A glutamine, hydrogen-bonded to two tyrosines of the starting antibody, lies within a largely helical site on a YdhG-like domain-containing protein from Actinomycetota. All structures and binding outcomes here are computed rather than measured.

Target: MSKREVDSYIANQSEPNKSNLKLMRQLILEIEPTLKQGIAYGIPAFKLDKDVVCGIAARKNGCSFYPFSGSVLAALRTDLVKYKQTKSALHFQTPLPKTLVRKLMTQRMVQIMVKKKRK

Starting antibody Fv: VH: QVQLVQSGAEVKKPGASVKVSCKASGYTFTKLMINWMRQAPGQGLEWMGWIYPLYGYTKYADKFQGRVTFTLDTSISTAYMELSRLRSDDTAVYYCARFNFYELYFDYWGQGTLVTVSS VL: DVVMTQSPLSLPVTLGQPASISCRSSQSIVPTSPFTSLHWYLQKPGQSPQLLIYKISNRASGVPDRFSGSGSGTDFTLKISRVEAEDVGVYYCMQQTLITSTFGQGTKLEIK

Folding the sequences together gives this model.
Amino acid sequence: MSKREVDSYIANQSEPNKSNLKLMRQLILEIEPTLKQGIAYGIPAFKLDKDVVCGIAARKNGCSFYPFSGSVLAALRTDLVKYKQTKSALHFQTPLPKTLVRKLMTQRMVQIMVKKKRK
Amino acid sequence: QVQLVQSGAEVKKPGASVKVSCKASGYTFTKLMINWMRQAPGQGLEWMGWIYPLYGYTKYADKFQGRVTFTLDTSISTAYMELSRLRSDDTAVYYCARFNFYELYFDYWGQGTLVTVSS
Amino acid sequence: DVVMTQSPLSLPVTLGQPASISCRSSQSIVPTSPFTSLHWYLQKPGQSPQLLIYKISNRASGVPDRFSGSGSGTDFTLKISRVEAEDVGVYYCMQQTLITSTFGQGTKLEIK
Repeated sequence: MSKREVDSYIANQSEPNKSNLKLMRQLILEIEPTLKQGIAYGIPAFKLDKDVVCGIAARKNGCSFYPFSGSVLAALRTDLVKYKQTKSALHFQTPLPKTLVRKLMTQRMVQIMVKKKRK
Repeated sequence: QVQLVQSGAEVKKPGASVKVSCKASGYTFTKLMINWMRQAPGQGLEWMGWIYPLYGYTKYADKFQGRVTFTLDTSISTAYMELSRLRSDDTAVYYCARFNFYELYFDYWGQGTLVTVSS
Repeated sequence: DVVMTQSPLSLPVTLGQPASISCRSSQSIVPTSPFTSLHWYLQKPGQSPQLLIYKISNRASGVPDRFSGSGSGTDFTLKISRVEAEDVGVYYCMQQTLITSTFGQGTKLEIK
């Protein structure tokens, strides 16, 4: 797990995706500075211990944000009406608003924390 | 307008069970957790736990583990708290409240339900 | 398990005078964490509790500026610069995480 690997991934992207991914990484780490960054499933991912909180990736046209849970996207359906999405990803052309990214990450963090406490 | 409306007062004998309802309106029911608190006469607030309607996940405070059950009927946007093997010291006002885990506080409370346990 | 300890538990105050309520947490609260914080609730007589101060020092909507919250680590304070009759009730500090809530014992504020 390496910041260097994320740097390399982002550096290999064309504009505007390169700049947008830089801004998204910065935003994610501003929201939760204790996350560890690295490559998971071929994309930049941000982990709390062993659990993936979110990921970001370049696409052919734009970028994607991955909450690593389809139920997170469903929980925020009304907040996401303006955005194109798949079952597992939220598509964007410009960096997502901080408030929206915080909501996405918080939903995933709740899932992670509940899972840990079940023991 | 967000509203939480609870069922009416109940009188129970020791050893019985009680089931208090909390009907939510004015928001998407699955979006936020419903928490339960109680307050014995002349005493402070006591957190009992929560249910998250989207997933059906529950957490119970240690004191109530094994005696309390939280359930849902999502078709009518209603949460239930059932407390079994009632004792006289379970006499209290029971509150439901909506937890805004993006802001970390209870933003709307039900009106409370008095449960009286007497022999 | 978190324990929240309030002081005093009973607070008789003369109208127009300041009041101060202390809250101590058994576990430190990191002020920069978006997942843990401390709040104050007021329960007026005959009412459900209502949010007064959130995230240590932010007044909830409609709360007069005579109320202020402060603190860090394990020690937190609610102050009322000039007590008014409408301030009567029970004040609770509460430590909140994403998945757990812990109330203090409550401080009953009364007018002398």

Numbering is sequential along each chain. Antibody residues are marked heavy or light, and all others are the target's.

Heavy Tyr102, in CDR-H3, rests against Lys103, Thr106 and Gln107, with a hydrogen bond to Gln107 and a backbone one to Arg102. What verdict describes the predicted binding consequence of histidine in its place?

Result: Decline. The variant has no reliable pose. The smaller ring may cover this helix less well in the starting design.

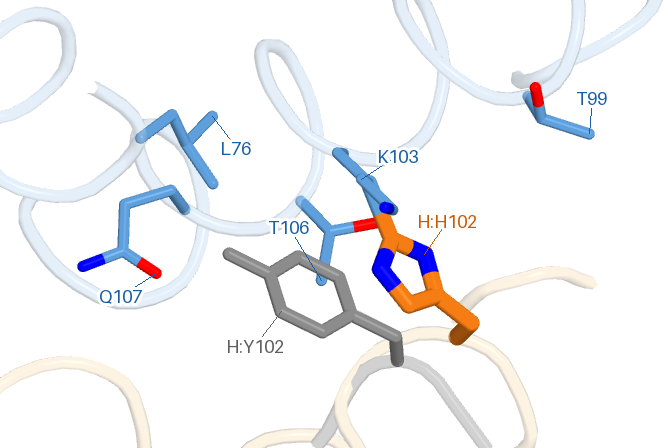
Histidine (orange) in place of heavy Tyr102 (gray), with target residues including Lys103, Thr106 and Gln107 (blue). Each close-up shows one of several predicted models, with close polar atoms joined by dashes; the text counts only contacts that most of the models share.

Heavy Tyr52, in CDR-H2, hydrogen-bonds to Gln107 and touches Val110, while light Lys55 sits near the similarly charged Arg102. How do threonine in place of heavy Tyr52 and aspartate in place of light Lys55 affect binding?

Result: Predicted binding strength decreases sharply, and the pose is uncertain. Threonine probably cannot reach the tyrosine's partners, though either change could be responsible.

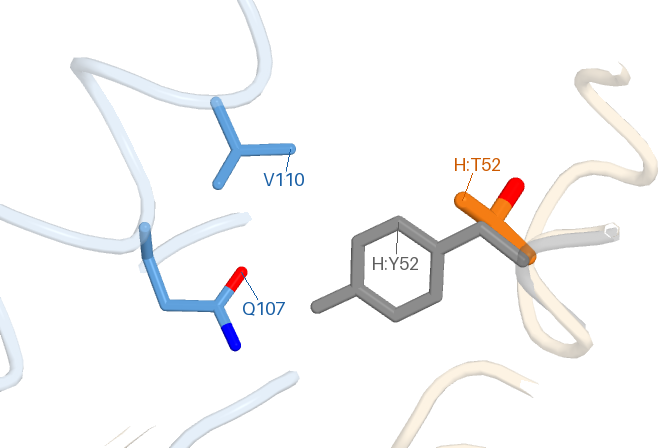
Threonine in place of heavy Tyr52, overlaid on the earlier pose beside Gln107 and Val110.

Heavy Lys31, in CDR-H1, forms a salt bridge with Asp79. Does arginine in place of both this lysine and heavy Tyr52, the partner of Gln107 and Val110, make a better binder?

Result: No, a far worse one is predicted, with no dependable pose. Both variants lacking heavy Tyr52 fare badly, suggesting that its ring matters, although neither isolates it.

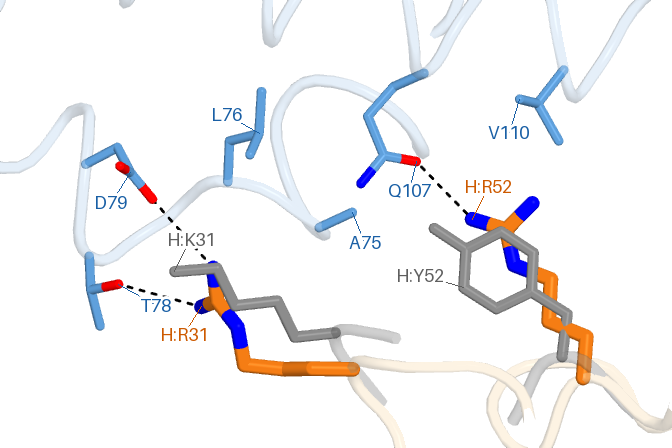
Arginines in place of heavy Lys31 and heavy Tyr52, with Asp79, Gln107 and Val110.

Light Pro34, in CDR-L1, only grazes Ile31, Glu32 and Arg102. What is expected for binding with valine in its place?

Result: Improvement. Valine settles against Ile31, while heavy Phe101 loses contact with Val110. Removing proline's backbone constraint may let the loop fit better. This variant becomes the current lead.

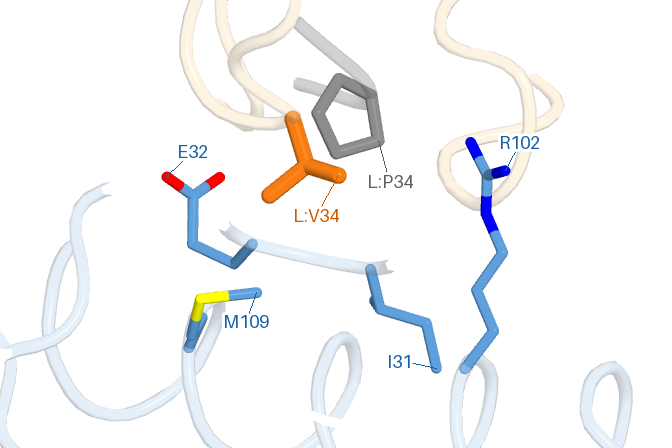
Valine in place of light Pro34, with Ile31, Glu32 and Arg102.

Heavy Leu54, in CDR-H2, leans on Ala75. What is the impact of isoleucine in its place?

Result: Computed binding strength is essentially unaffected. Isoleucine keeps the Ala75 contact, so either hydrophobic shape seems to serve. Heavy Lys31 gains a hydrogen bond to Thr78, while light Val34 leaves Ile31. The current lead stays.

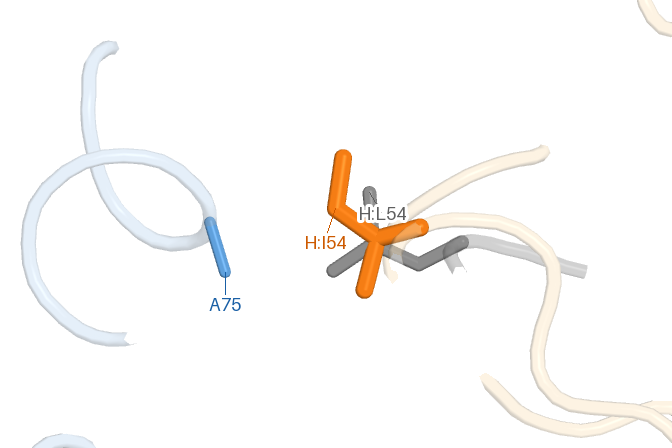
Isoleucine in place of heavy Leu54, beside Ala75.

Light Leu98, in CDR-L3, nestles against Met109, Val110 and Met113. Does isoleucine in its place make a better binder?

Result: No, it is predicted to be about the same, and leucine stays. Isoleucine holds Val110 and Met113 but misses Met109. A similarly sized aliphatic side chain apparently suits this greasy patch.

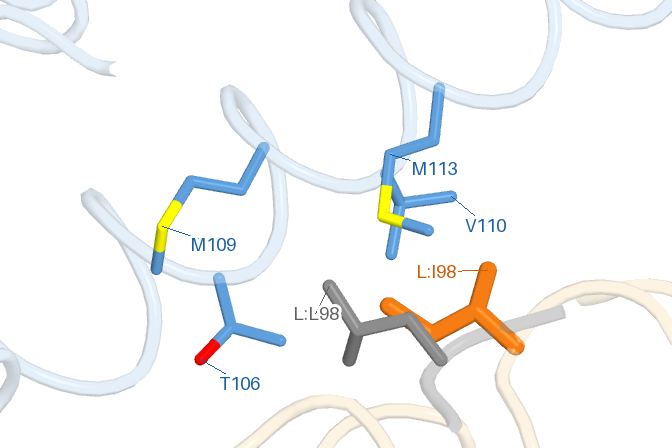
Isoleucine in place of light Leu98, with Met109, Val110 and Met113.

In the current lead, heavy Tyr102 touches Lys103 and Thr106 and hydrogen-bonds to Gln107. What word sums up the modelled binding consequence of histidine in its place here?

Result: Negligible. Histidine turns to Arg102, making close contact and hydrogen bonds that may offset those lost. The cost of this change thus seems to depend on the surrounding design. Tyrosine is retained.

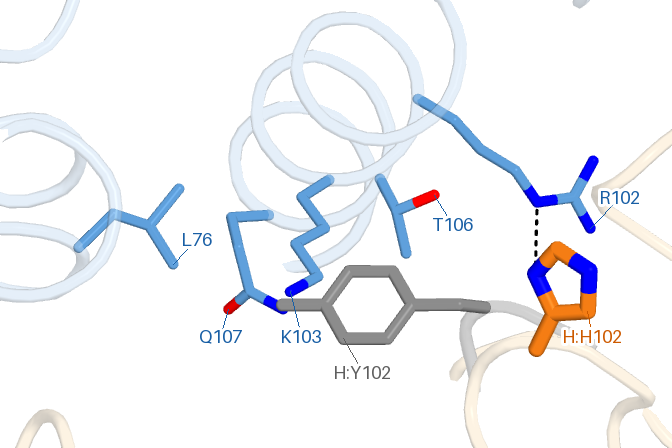
Histidine in place of heavy Tyr102, with Arg102, Lys103, Thr106 and Gln107.

How does tyrosine in place of light Leu98, which contacts Met109, Val110 and Met113, affect binding?

Result: Predicted binding strength decreases. Tyrosine keeps only Met113, and heavy Tyr102 loses Thr106. The larger, polar-tipped ring probably fits this hydrophobic patch poorly, and leucine remains.

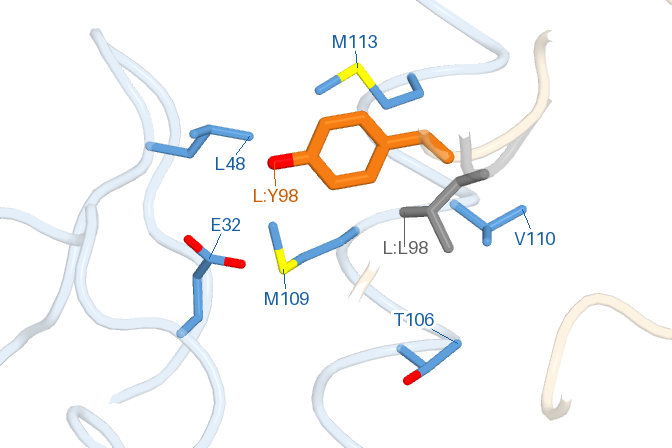
Tyrosine in place of light Leu98, with Thr106, Met109, Val110 and Met113.

Heavy Lys59, in CDR-H2, lies near another positive charge, Lys117, and light Ile99, in CDR-L3, touches Met113. Do glutamate in place of heavy Lys59 and valine in place of light Ile99 make a better binder?

Result: No, the prediction is little different, and neither change is kept. Glutamate forms a salt bridge with Lys117, and valine still meets Met113. The contacts do not explain why the charge pairing brings no gain.

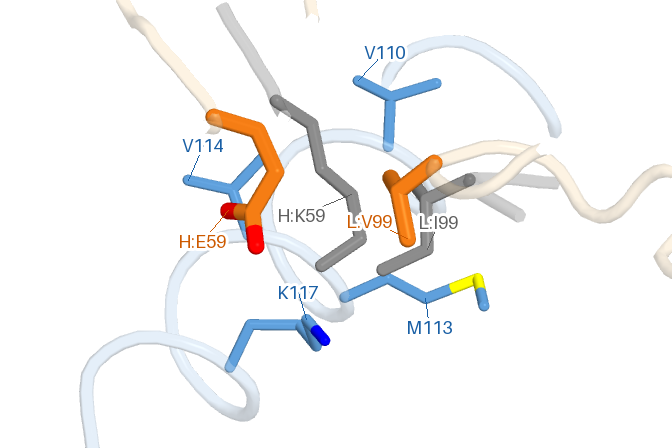
Glutamate in place of heavy Lys59 and valine in place of light Ile99, with Met113 and Lys117.

Light Ser33, in CDR-L1, just brushes Glu32. What is the expected binding consequence of lysine in its place?

Result: Negligible. Lysine only skims Glu32 and Thr34, apparently never pairing its charge. Light Thr32 gains Pro33 as light Val34 loses Ile31. The current lead stands.

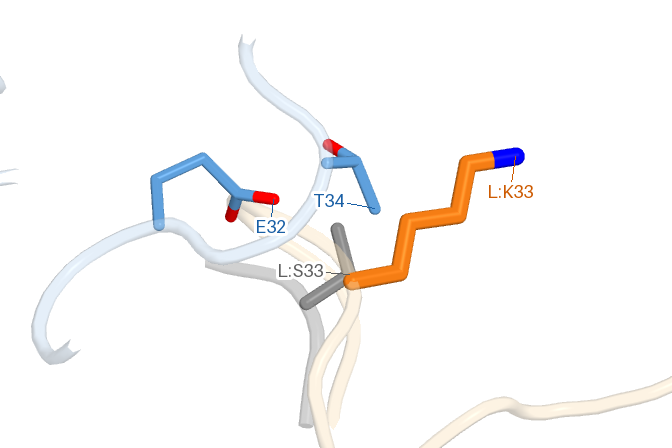
Lysine in place of light Ser33, with Glu32 and Thr34.

Heavy Tyr57, in CDR-H2, lies against Val114. What impact does aspartate in its place have?

Result: Modelled binding strength increases. Aspartate keeps Val114 and forms a salt bridge with Arg118, the likely source of the gain. Heavy Phe101 also shifts from Thr106 to Val110. The change joins light Val34 in the current lead.

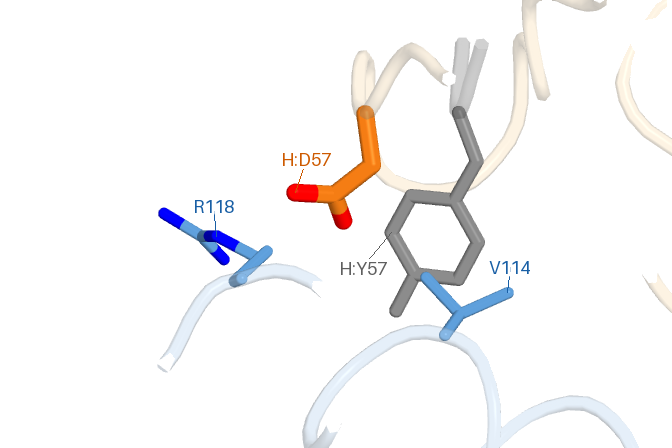
Aspartate in place of heavy Tyr57, with Val114 and Arg118.

Light Val34 touches Ile31 and makes a backbone hydrogen bond to Glu32, while light Ile99 contacts Met113. Do isoleucine in place of light Val34 and alanine in place of light Ile99 make a better binder?

Result: Yes, they are predicted to. Isoleucine keeps valine's contacts and adds Arg102, and alanine still reaches Met113. Heavy Trp50 moves from Val114 to Met113, light Phe35 trades Met113 for Thr106, and heavy Tyr55 loses its hydrogen bond to Gln111. The interface may fit more snugly, but neither change can be credited alone. Both carry forward.

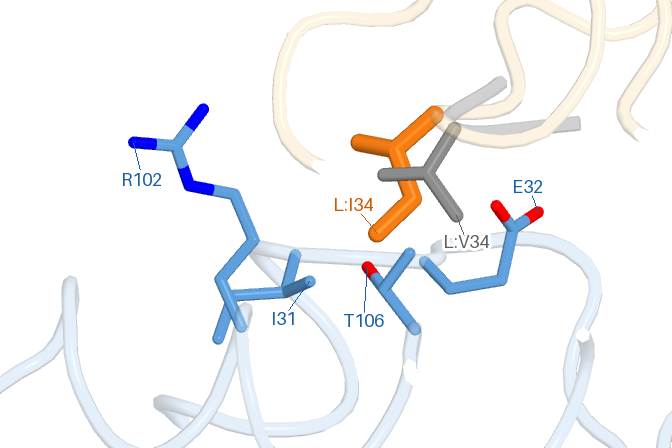
Isoleucine in place of light Val34, with Ile31, Glu32 and Arg102.

Light Leu98 now rests on Met109 and Val110. What word describes the predicted binding consequence of tyrosine in its place in this lead?

Result: Decline, and a steep one. No trustworthy pose emerges, which again suggests that the ring is too bulky here. Leucine stays.

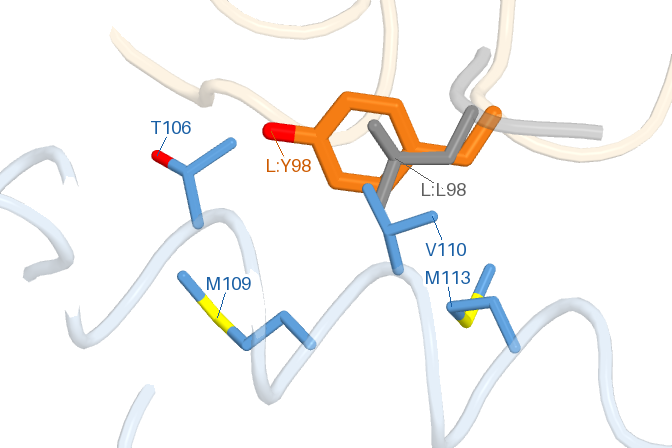
Tyrosine in place of light Leu98, beside Met109, Val110 and Met113.

Light Thr32, in CDR-L1, makes only glancing contact with Pro33. How does asparagine in its place affect binding?

Result: Computed binding strength increases, and the change is kept. Asparagine only brushes Ile31, Glu32 and Pro33, and heavy Phe101 loses Gln107, so the contacts leave the gain unexplained.

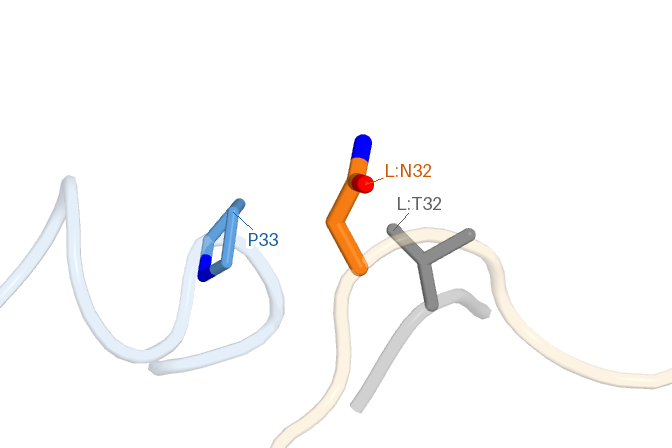
Asparagine in place of light Thr32, beside Pro33.

The best design overall carries heavy Asp57, light Asn32, light Ile34 and light Ala99, and is predicted to bind far better than the start.

Final design: VH: QVQLVQSGAEVKKPGASVKVSCKASGYTFTKLMINWMRQAPGQGLEWMGWIYPLYGDTKYADKFQGRVTFTLDTSISTAYMELSRLRSDDTAVYYCARFNFYELYFDYWGQGTLVTVSS VL: DVVMTQSPLSLPVTLGQPASISCRSSQSIVPNSIFTSLHWYLQKPGQSPQLLIYKISNRASGVPDRFSGSGSGTDFTLKISRVEAEDVGVYYCMQQTLATSTFGQGTKLEIK

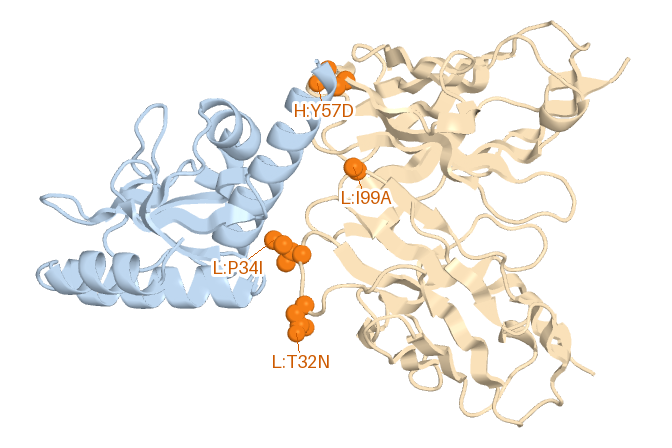
The final complex, with the target pale blue, the antibody pale orange and side chains that differ from the start as orange spheres.

Against this target, the predictions favor an aromatic and aliphatic core along the helix from Arg102 to Arg118. Heavy Tyr52 and heavy Tyr102 hydrogen-bond to Gln107, while heavy Trp50, heavy Phe101, light Phe35 and light Leu98 together cover Met109, Val110 and Met113. Complementary charges surround that core: heavy Asp57 with Arg118, heavy Glu103 with Arg102, and heavy Lys31 with Asp79.

They also favor a branched hydrophobic residue over proline at light position 34 and asparagine at light position 32, with alanine sufficient at light position 99 alongside light Ile34. They argue against tyrosine at light position 98 and, less conclusively, against replacing either tyrosine that meets Gln107. Adding opposite charges near Lys117 or Glu32 brings no predicted benefit in the variants tried.